# Antibody Fv variants against the glycine cleavage system H protein of Syntrophotalea

Target sequence: MLFPEELYYNEDHVWIEEDGGQATIGVTEYLQDELAEALSIELPEVGTELEMGDTLATIELRQGTLEIYSPLSGEVLEANQDLTDSPDWLSSSPYEDGWIVRLKLVEADELEDLMDADNYTEFVQGEN

Starting Fv, with the heavy chain (HC) and light chain (LC) each numbered sequentially: VH: EVQLVESGGGLVQPGGSLRLSCAASGFTFRTSNIHWVRQAPGKGLEWVGLIWPAIQDAIYDPKFQDRATISADNSKNTAYLQMNSLRAEDTAVYYCARRENRSFAYWGQGTLVTVSS VL: DIQMTQSPSSLSASVGDRVTITCRASRDIKKKLNWYQQKPGKAPKVLIYYANRLAEGVPSRFSGSGSGTDYTLTISSLQPEDFATYYCLQDHGFSFTFGQGTKVEIK

Computed backbone of the complex, before any changes:
């Protein structure tokens, strides 16, 4: 797997595209086999305030649920409503059509704890 | 077609105020971000601040924090820059801009504000 | 605050020359760097984003490089239409800082 160089990543397999104090957030292709079973997704409302680690979305799978935790503290600017009709984009287009939320960020120091693509690649390889 | 059009420039007295408009079209205004950038004559570019219209929240370069207010009217697809306590150094062309693909991909034509007695 | 130091402030070059402009950040900006071209009386136009990604419609003679604190814009073969002022912009995190600009004159 090759992970986009311009993104940040965390240990929960969440990617972050940071742009000027806002972030677009989704899940990496590491989860693609599990997310191929996605039936629906619960998305947050615009204006929802999240702390780092809060549930930002809940994905219903054929067997169980997957909670996606916010990698950063922020306020929801937009949620990808197209995922309500096309949850398969979470696995088929994780870095483009499969984005989940956009946040206004509130704590710049939280970016320092995220991995770049090289560190994430090493992390994923260590998950054997 | 994405378009940004600034208006409201002109001659202002020192100590006065300005209120500039940035009318937007060709994209979803509410879920975007709109930035203000200025340029004094013969000088470089200077970022002023931005607004997120979806949540009506703005951030500013600290240099402008005390004097500037950026706002948005989603019903008119328009962002505004209000600046108070104007001085001669506030003379500049004021641009609004929109980010796409991690850059300022779209700019308006700019509106000139002249602060002079 | 992240400070950007751009150099040179101006340069003169002939058509066909290779031109190099540099920006240095006061701290690591993680390749969050744009390059802009501005011609007199016009709004700026983006050339490069994320240090080395060419913006749509920009001629391939423009390229960017660098990481950490040191970044470079290169024009491989200067053309007459490249007379302009060039600015870098750091867009790392919560701030936006332009370099002071480099005026390129064709001789």
């Amino acid at each position: 797997m090759l992970f986009p160089e311009e993104l940040y990543y965390n240990e929960d397999h969440v990617w972050i595209e940071e742009d000027g104090g806002q972030a677009t957030i989704g899940v990496t292709e590491y989860l693609q086999d599990e997310l191929a079973e996605a039936l629906s997704i619960e998305l947050p409302e615009v204006g929802t305030e999240l702390e780092m680690g809060d549930t930002l979305a809940t994905i219903e799978l054929r067997q169980g649920t997957l909670e996606i935790y916010s990698p950063l503290s922020g306020e929801v600017l937009e949620a990808n409503q197209d995922l309500t009709d096309s949850p398969d984009w979470l696995s088929s287009s994780p870095y483009e059509d499969g984005w989940i939320v956009r946040l206004k960020l509130v704590e710049a120091d939280e970016l320092e704890d995220l991995m770049d693509a090289d560190n994430y690649t090493e992390f994923v390889q260590g998950e054997n | 077609e994405v378009q940004l059009v600034e208006s409201g420039g002109g001659l202002v007295q020192p100590g006065g105020s300005l209120r500039l408009s940035c009318a937007a079209s060709g994209f979803t205004f509410r879920t975007s971000n709109i930035h203000w950038v200025r340029q004094a004559p013969g000088k470089g570019l200077e970022w002023v601040g931005l607004i997120w219209p979806a949540i009506q929240d703005a951030i500013y370069d600290p240099k402008f924090q005390d004097r500037a207010t950026i706002s948005a009217d989603n019903s008119k697809n328009t962002a505004y820059l209000q600046m108070n306590s104007l001085r001669a150094e506030d003379t500049a062309v004021y641009y609004c801009a929109r980010r796409e693909n991690r850059s300022f991909a779209y700019w308006g034509q700019g509106t000139l504000v002249t602060v002079s007695s | 605050d992240i400070q950007m130091t751009q150099s040179p402030s101006s340069l003169s070059a002939s058509v066909g020359d290779r031109v190099t402009i540099t920006c240095r950040a006061s701290r690591d900006i993680k390749k969050k760097l744009n390059w802009y071209q501005q011609k007199p009386g016009k709004a700026p136009k983006v050339l490069i984003y994320y240090a080395n990604r060419l913006a749509e419609g920009v001629p391939s003679r423009f390229s960017g490089s660098g990481s950490g604190t040191d970044y470079t814009l290169t024009i491989s073969s200067l053309q007459p239409e490249d007379f302009a002022t060039y600015y870098c912009l750091q867009d790392h995190g919560f701030s936006f800082t332009f370099g002071q600009g480099t005026k390129v004159e064709i001789k």

All structures and outcomes here were computed rather than measured, and real binding may differ.

## Trial 1

With HC I55G + LC D91S + LC G93A, predicted affinity fell sharply relative to the parent sequence (the best design so far, here the starting Fv). HC I55, in CDR-H2, had rested against target E75, L77 and K104, a contact glycine cannot supply. In CDR-L3, LC D91 had faced the like-charged target D19, while the LC G93 backbone hydrogen-bonded to target E18 and G21. The variant could not be docked reliably, leaving the cause uncertain.

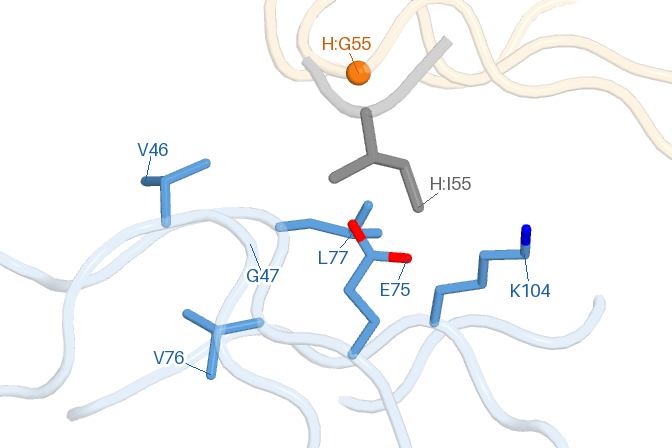
HC I55G near target E75, L77 and K104, with the old side chain gray, the new one orange and target residues blue. In every panel, a dashed line is a polar contact in that particular model; the text follows the consensus of the predictions, so the two can differ.

## Trial 2

Relative to the parent sequence, HC D57E + LC F94G + LC F96N made the predicted interaction much weaker. HC D57 had formed a salt bridge with target K104. LC F94 had covered target G21, L105, V106 and A108, and LC F96 lay against G20. No dependable complex emerged. Glutamate kept the charge, so removing both rings may have mattered more.

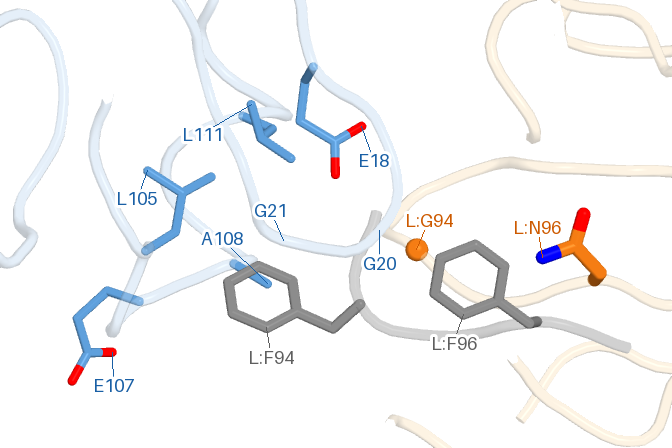
LC F94G + LC F96N near target G20, G21, L105 and A108.

## Trial 3

Once HC W52H + HC D57Y were made, the binder was expected to grip far more loosely. HC W52 had hydrogen-bonded to target Q22 and leaned on L77 and K104. The Fv now adopted a different pose, with HC H52 against target L111 and E112, and HC Y57 hydrogen-bonded to target E18. Losing the large ring and the salt bridge together probably unseated CDR-H2.

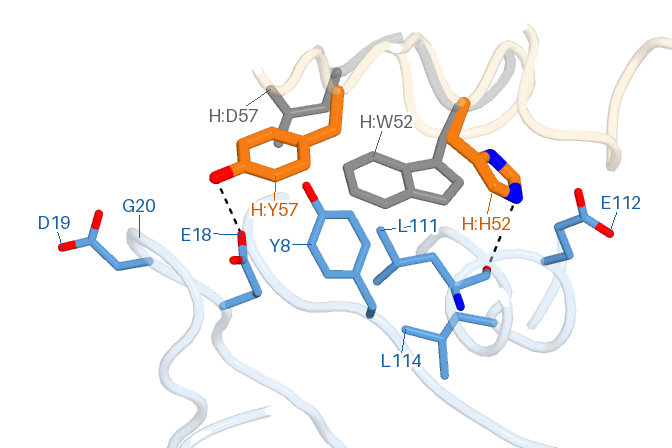
HC W52H + HC D57Y near target E18, L111 and E112, with the old binder laid onto the new pose.

## Trial 4

With HC W52Q + LC K32H, the modelled binder held the target much less firmly, and its placement became uncertain. Glutamine can hydrogen-bond but lacks tryptophan's broad face. In CDR-L1, LC K32 had bound target E18 through a salt bridge and a hydrogen bond to its backbone, a role that a shorter, mostly neutral histidine would likely fill poorly.

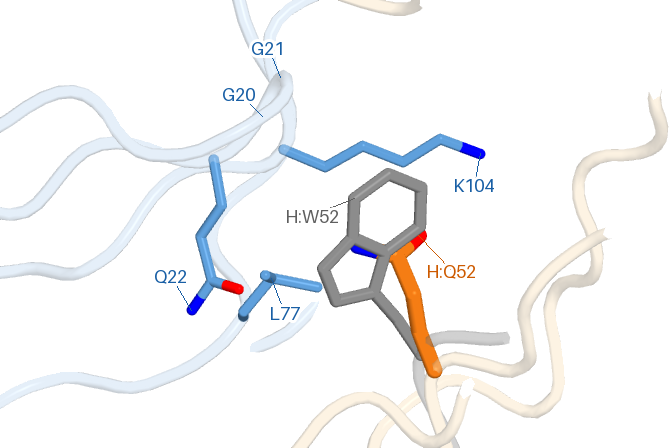
HC W52Q near target Q22, L77 and K104.

## Trial 5

For the HC N33D + LC R53K variant, predicted affinity held roughly steady, and the parent sequence was retained. HC N33, in CDR-H1, had hydrogen-bonded to target Q22, and LC R53, in CDR-L2, had formed a salt bridge with target E6. Both new residues only grazed those partners, suggesting that neither bond was essential here.

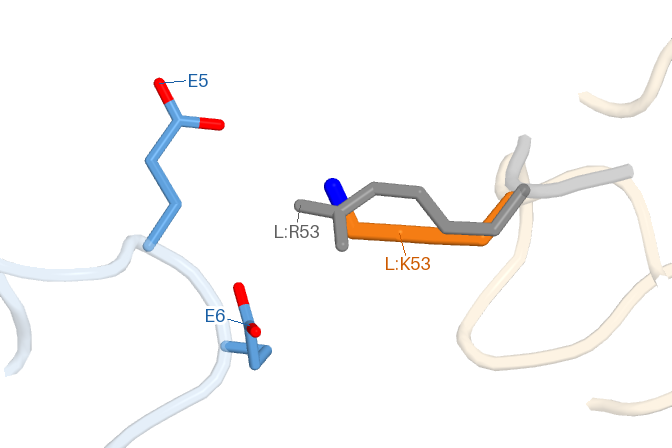
LC R53K near target E5 and E6.

## Trial 6

Given HC W52F + LC G93H + LC F96L, the binder was predicted to bind far worse. No trustworthy pose was found. Phenylalanine lacks the ring NH that could bond to target Q22, histidine may have crowded the close backbone approach at LC 93, and leucine offered target G20 no flat ring.

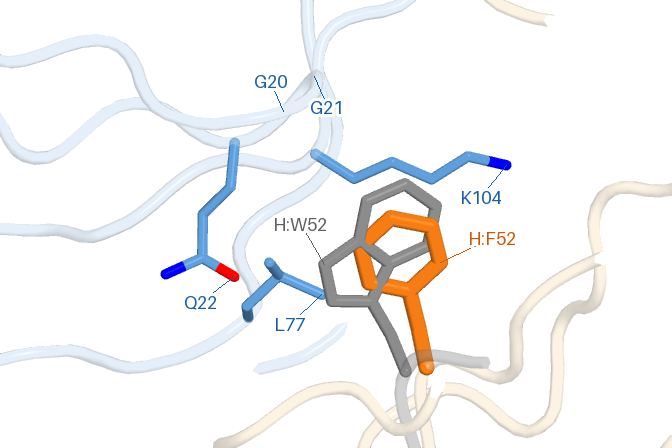
HC W52F near target Q22, L77 and K104.

## Trial 7

With HC R99W + HC N101H, both in CDR-H3, predicted affinity rose. HC R99 had formed a salt bridge with target D19; tryptophan hydrogen-bonded to D19 instead and also lay against G20. Glycine leaves the backbone exposed, which plausibly suits a flat ring. HC N101 had made no consistent contact, whereas the backbones of HC H101 and HC R102 now also bonded to target D19. The pair was carried forward into the new parent sequence.

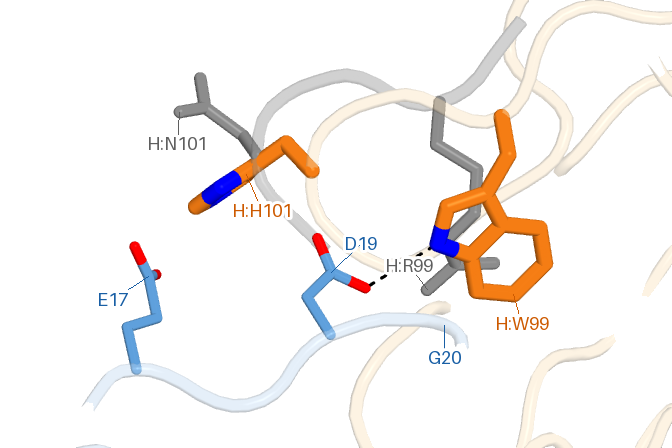
HC R99W + HC N101H near target E17, D19 and G20.

## Trial 8

Relative to the new parent sequence, HC R102K + LC F94Y made the modelled interaction neither appreciably stronger nor weaker. Lysine lacked arginine's hydrogen bonds to the backbone of target E6 and E18, but kept the bond to D19 and paired with E17. Tyrosine covered less than phenylalanine, retaining target L105 and V106. Gains elsewhere, including a salt bridge from LC K31 to target E5, may have compensated. Neither replacement was kept.

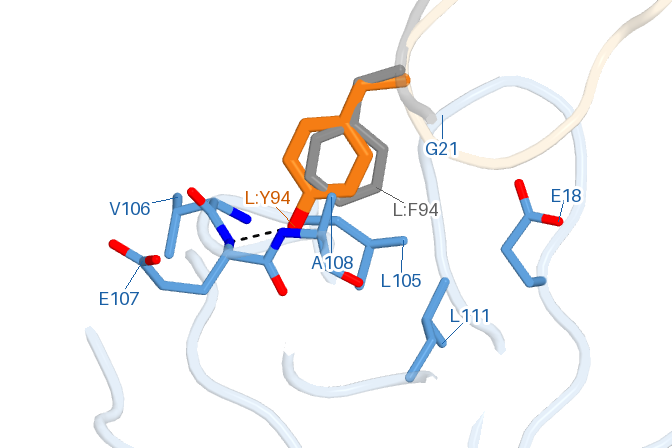
LC F94Y near target G21, L105, V106 and A108.

## Trial 9

Once HC Q56L + HC H101D + LC F94D were made, the binder was expected to grip more tightly, and this variant became the parent sequence. The changed residues did not readily explain why. HC 56 had no lasting contact before or after, HC D101 traded a hydrogen bond for a like charge beside target D19, and LC D94 only brushed the patch phenylalanine had covered.

The Fv may have settled better overall: HC N33 gained a hydrogen bond to the target G20 backbone, HC W52 reached G21, and LC K32 bonded to the E18 backbone. HC R102, however, lost its bonds to the backbone of target E6 and E18.

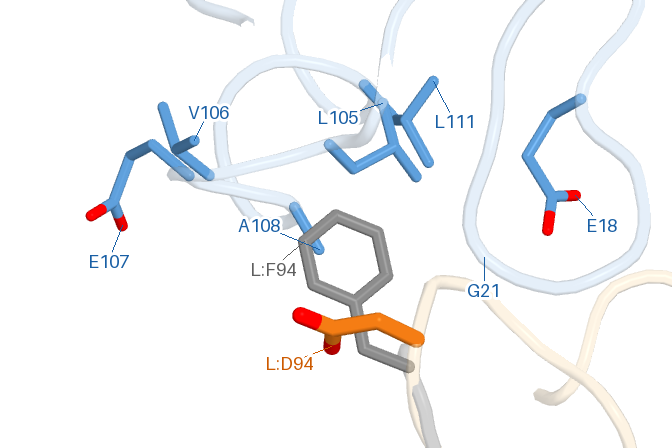
LC F94D near target G21, L105 and A108.

## Trial 10

With HC I55A + HC I59Q + LC D94M, the modelled binder held the target far less firmly. Alanine hardly reached target E75 and L77, and HC 59 lost its faint contact with target K104. HC N33 and HC W52 both lost their hydrogen bonds to target Q22. Methionine restored contact with target L105, V106 and A108, but apparently could not offset the loosened CDR-H2.

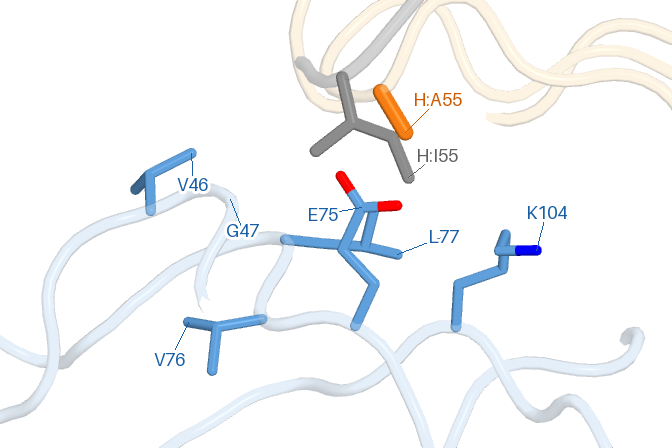
HC I55A near target E75, L77 and K104.

## Trial 11

For the HC D57Q + LC G93W + LC D94W variant, predicted affinity declined steeply. Glutamine replaced the salt bridge to target K104 with hydrogen bonds to E75 and K104. The tryptophans spread over the target from E18 and G21 to the helix at A108, L111 and E112. Yet LC 93 lost its backbone hydrogen bonds, and HC N33 its bond to target G20, suggesting that the bulk disturbed a close fit.

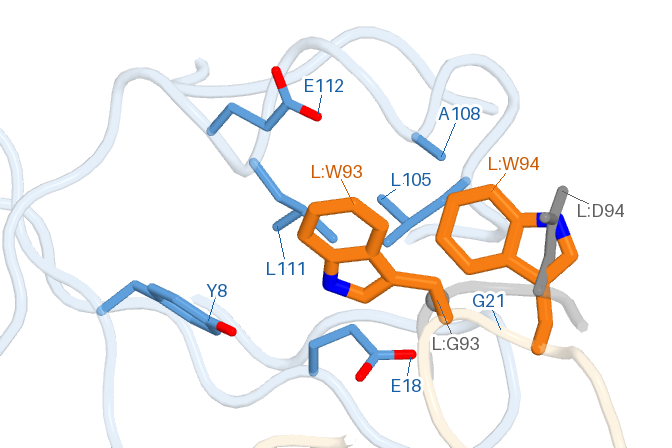
LC G93W + LC D94W near target E18, G21, A108 and L111.

## Trial 12

Given HC N33Y + LC K30N + LC R53K, the binder was expected to bind much worse. Tyrosine exchanged asparagine's hydrogen bonds to target G20 and Q22 for one to the D19 backbone. LC N30 bonded to target Y8, which lysine had only skimmed, while LC K53 lost target E6. LC R53K had been tolerated in trial 5, so the bulky tyrosine was a plausible, unproven cause.

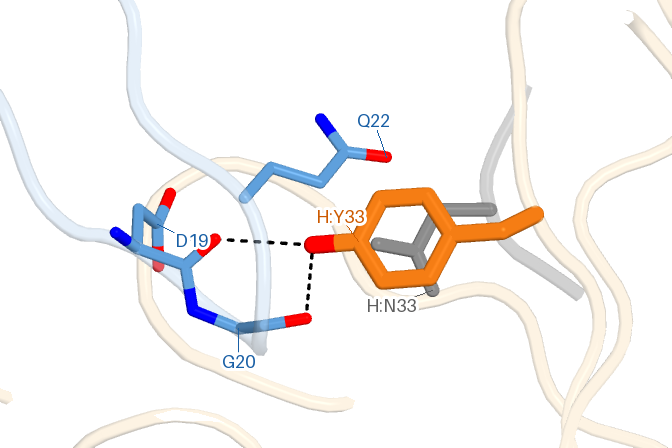
HC N33Y near target D19, G20 and Q22.

## Trial 13

With HC I55Y + LC R53H + LC G93V, predicted affinity dropped substantially. Valine preserved glycine's backbone bonds and added contact with target L105 and A108, but histidine lost target E6. Tyrosine kept target L77 and bonded to E78, giving up E75 and K104. HC T31 lost contact with target E78, and HC N33 and HC W52 let go of Q22, perhaps because the larger ring shifted the heavy chain.

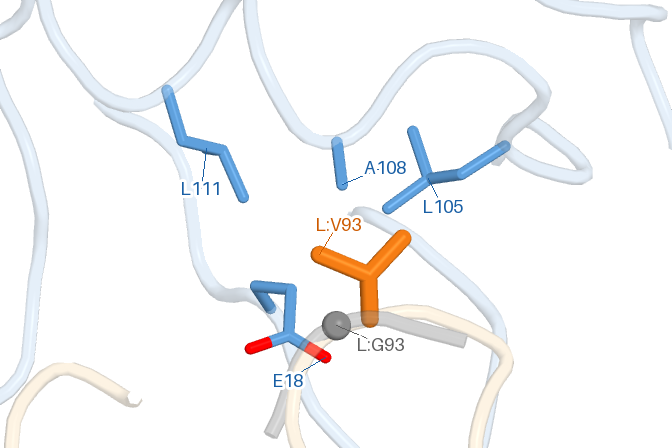
LC G93V near target E18, L105 and A108.

## Trial 14

Relative to the parent sequence, HC I55N + LC Y50A + LC D94E made the computed interaction far weaker. Asparagine offered a hydrogen bond to target E75 in place of isoleucine's nonpolar contacts. Alanine removed the ring that had rested on target E6, while glutamate at LC 94 remained as marginal as aspartate. HC N33 also lost its bond to target Q22, and HC R102 its salt bridge to E17. Reduced packing on both chains was a likely contributor.

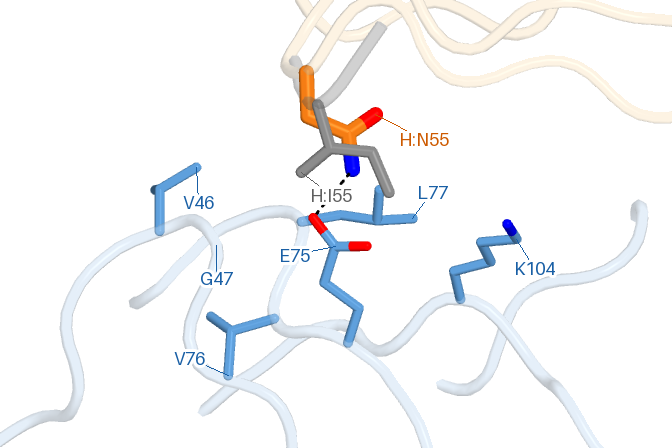
HC I55N near target E75, L77 and K104.

## Trial 15

Once HC A54M + HC W99N were made, the binder was expected to grip more loosely. Methionine touched target V46, whereas alanine had sat against L77. Asparagine kept the hydrogen bond to target D19 but left G20 uncovered, and HC N33 lost its bond there too. New bonds from LC K30 and LC H92 to target E112 did not compensate. As in trial 7, the result fitted a useful role for tryptophan over G20.

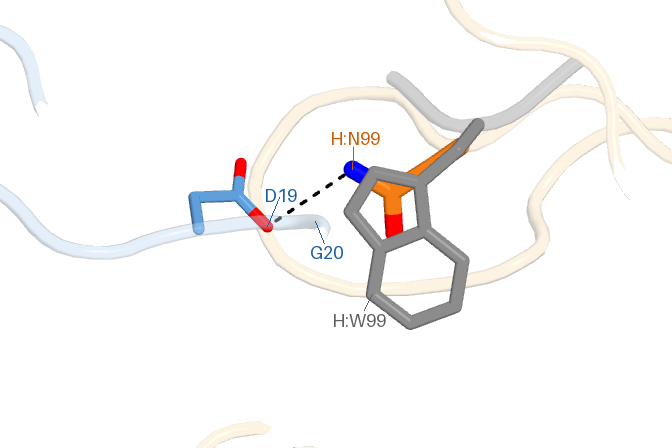
HC W99N near target D19 and G20.

## The best design

The trial 9 variant was best overall, carrying HC Q56L + HC R99W + HC N101D + LC F94D. It was predicted to bind far better than the starting Fv, with a confidently modelled interface.

Final sequence: VH: EVQLVESGGGLVQPGGSLRLSCAASGFTFRTSNIHWVRQAPGKGLEWVGLIWPAILDAIYDPKFQDRATISADNSKNTAYLQMNSLRAEDTAVYYCARWEDRSFAYWGQGTLVTVSS VL: DIQMTQSPSSLSASVGDRVTITCRASRDIKKKLNWYQQKPGKAPKVLIYYANRLAEGVPSRFSGSGSGTDYTLTISSLQPEDFATYYCLQDHGDSFTFGQGTKVEIK

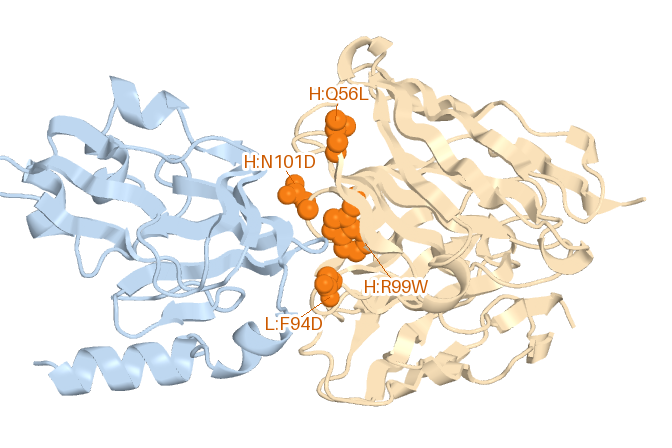
The whole final complex, with the target pale blue, the binder pale orange and side chains that differ from the start as orange spheres.

## What this target wants from a binder

Every trial combined replacements, so preferences at single positions remain inferences.

Around target E18 to Q22, the predictions favored a close fit: tryptophan at HC 99 and phenylalanine at LC 96 against G20, a small polar residue at HC 33, glycine at LC 93, and lysine at LC 32 for E18. Against target L77 and K104, they favored tryptophan at HC 52, the medium-sized nonpolar isoleucine at HC 55, and aspartate at HC 57. Near target E6 and E17, they favored keeping tyrosine at LC 50 and positive side chains at LC 53 and HC 102. HC 101 and LC 94 accepted aspartate despite the acidic surroundings.

The predictions argued against disturbing HC 52, HC 55, HC 57 or LC 93, since every variant that changed one fared far worse. They also discouraged bulk at HC 33, and chasing extra contact around target L105 to E112 at the expense of the hydrogen bonds to G20 and Q22.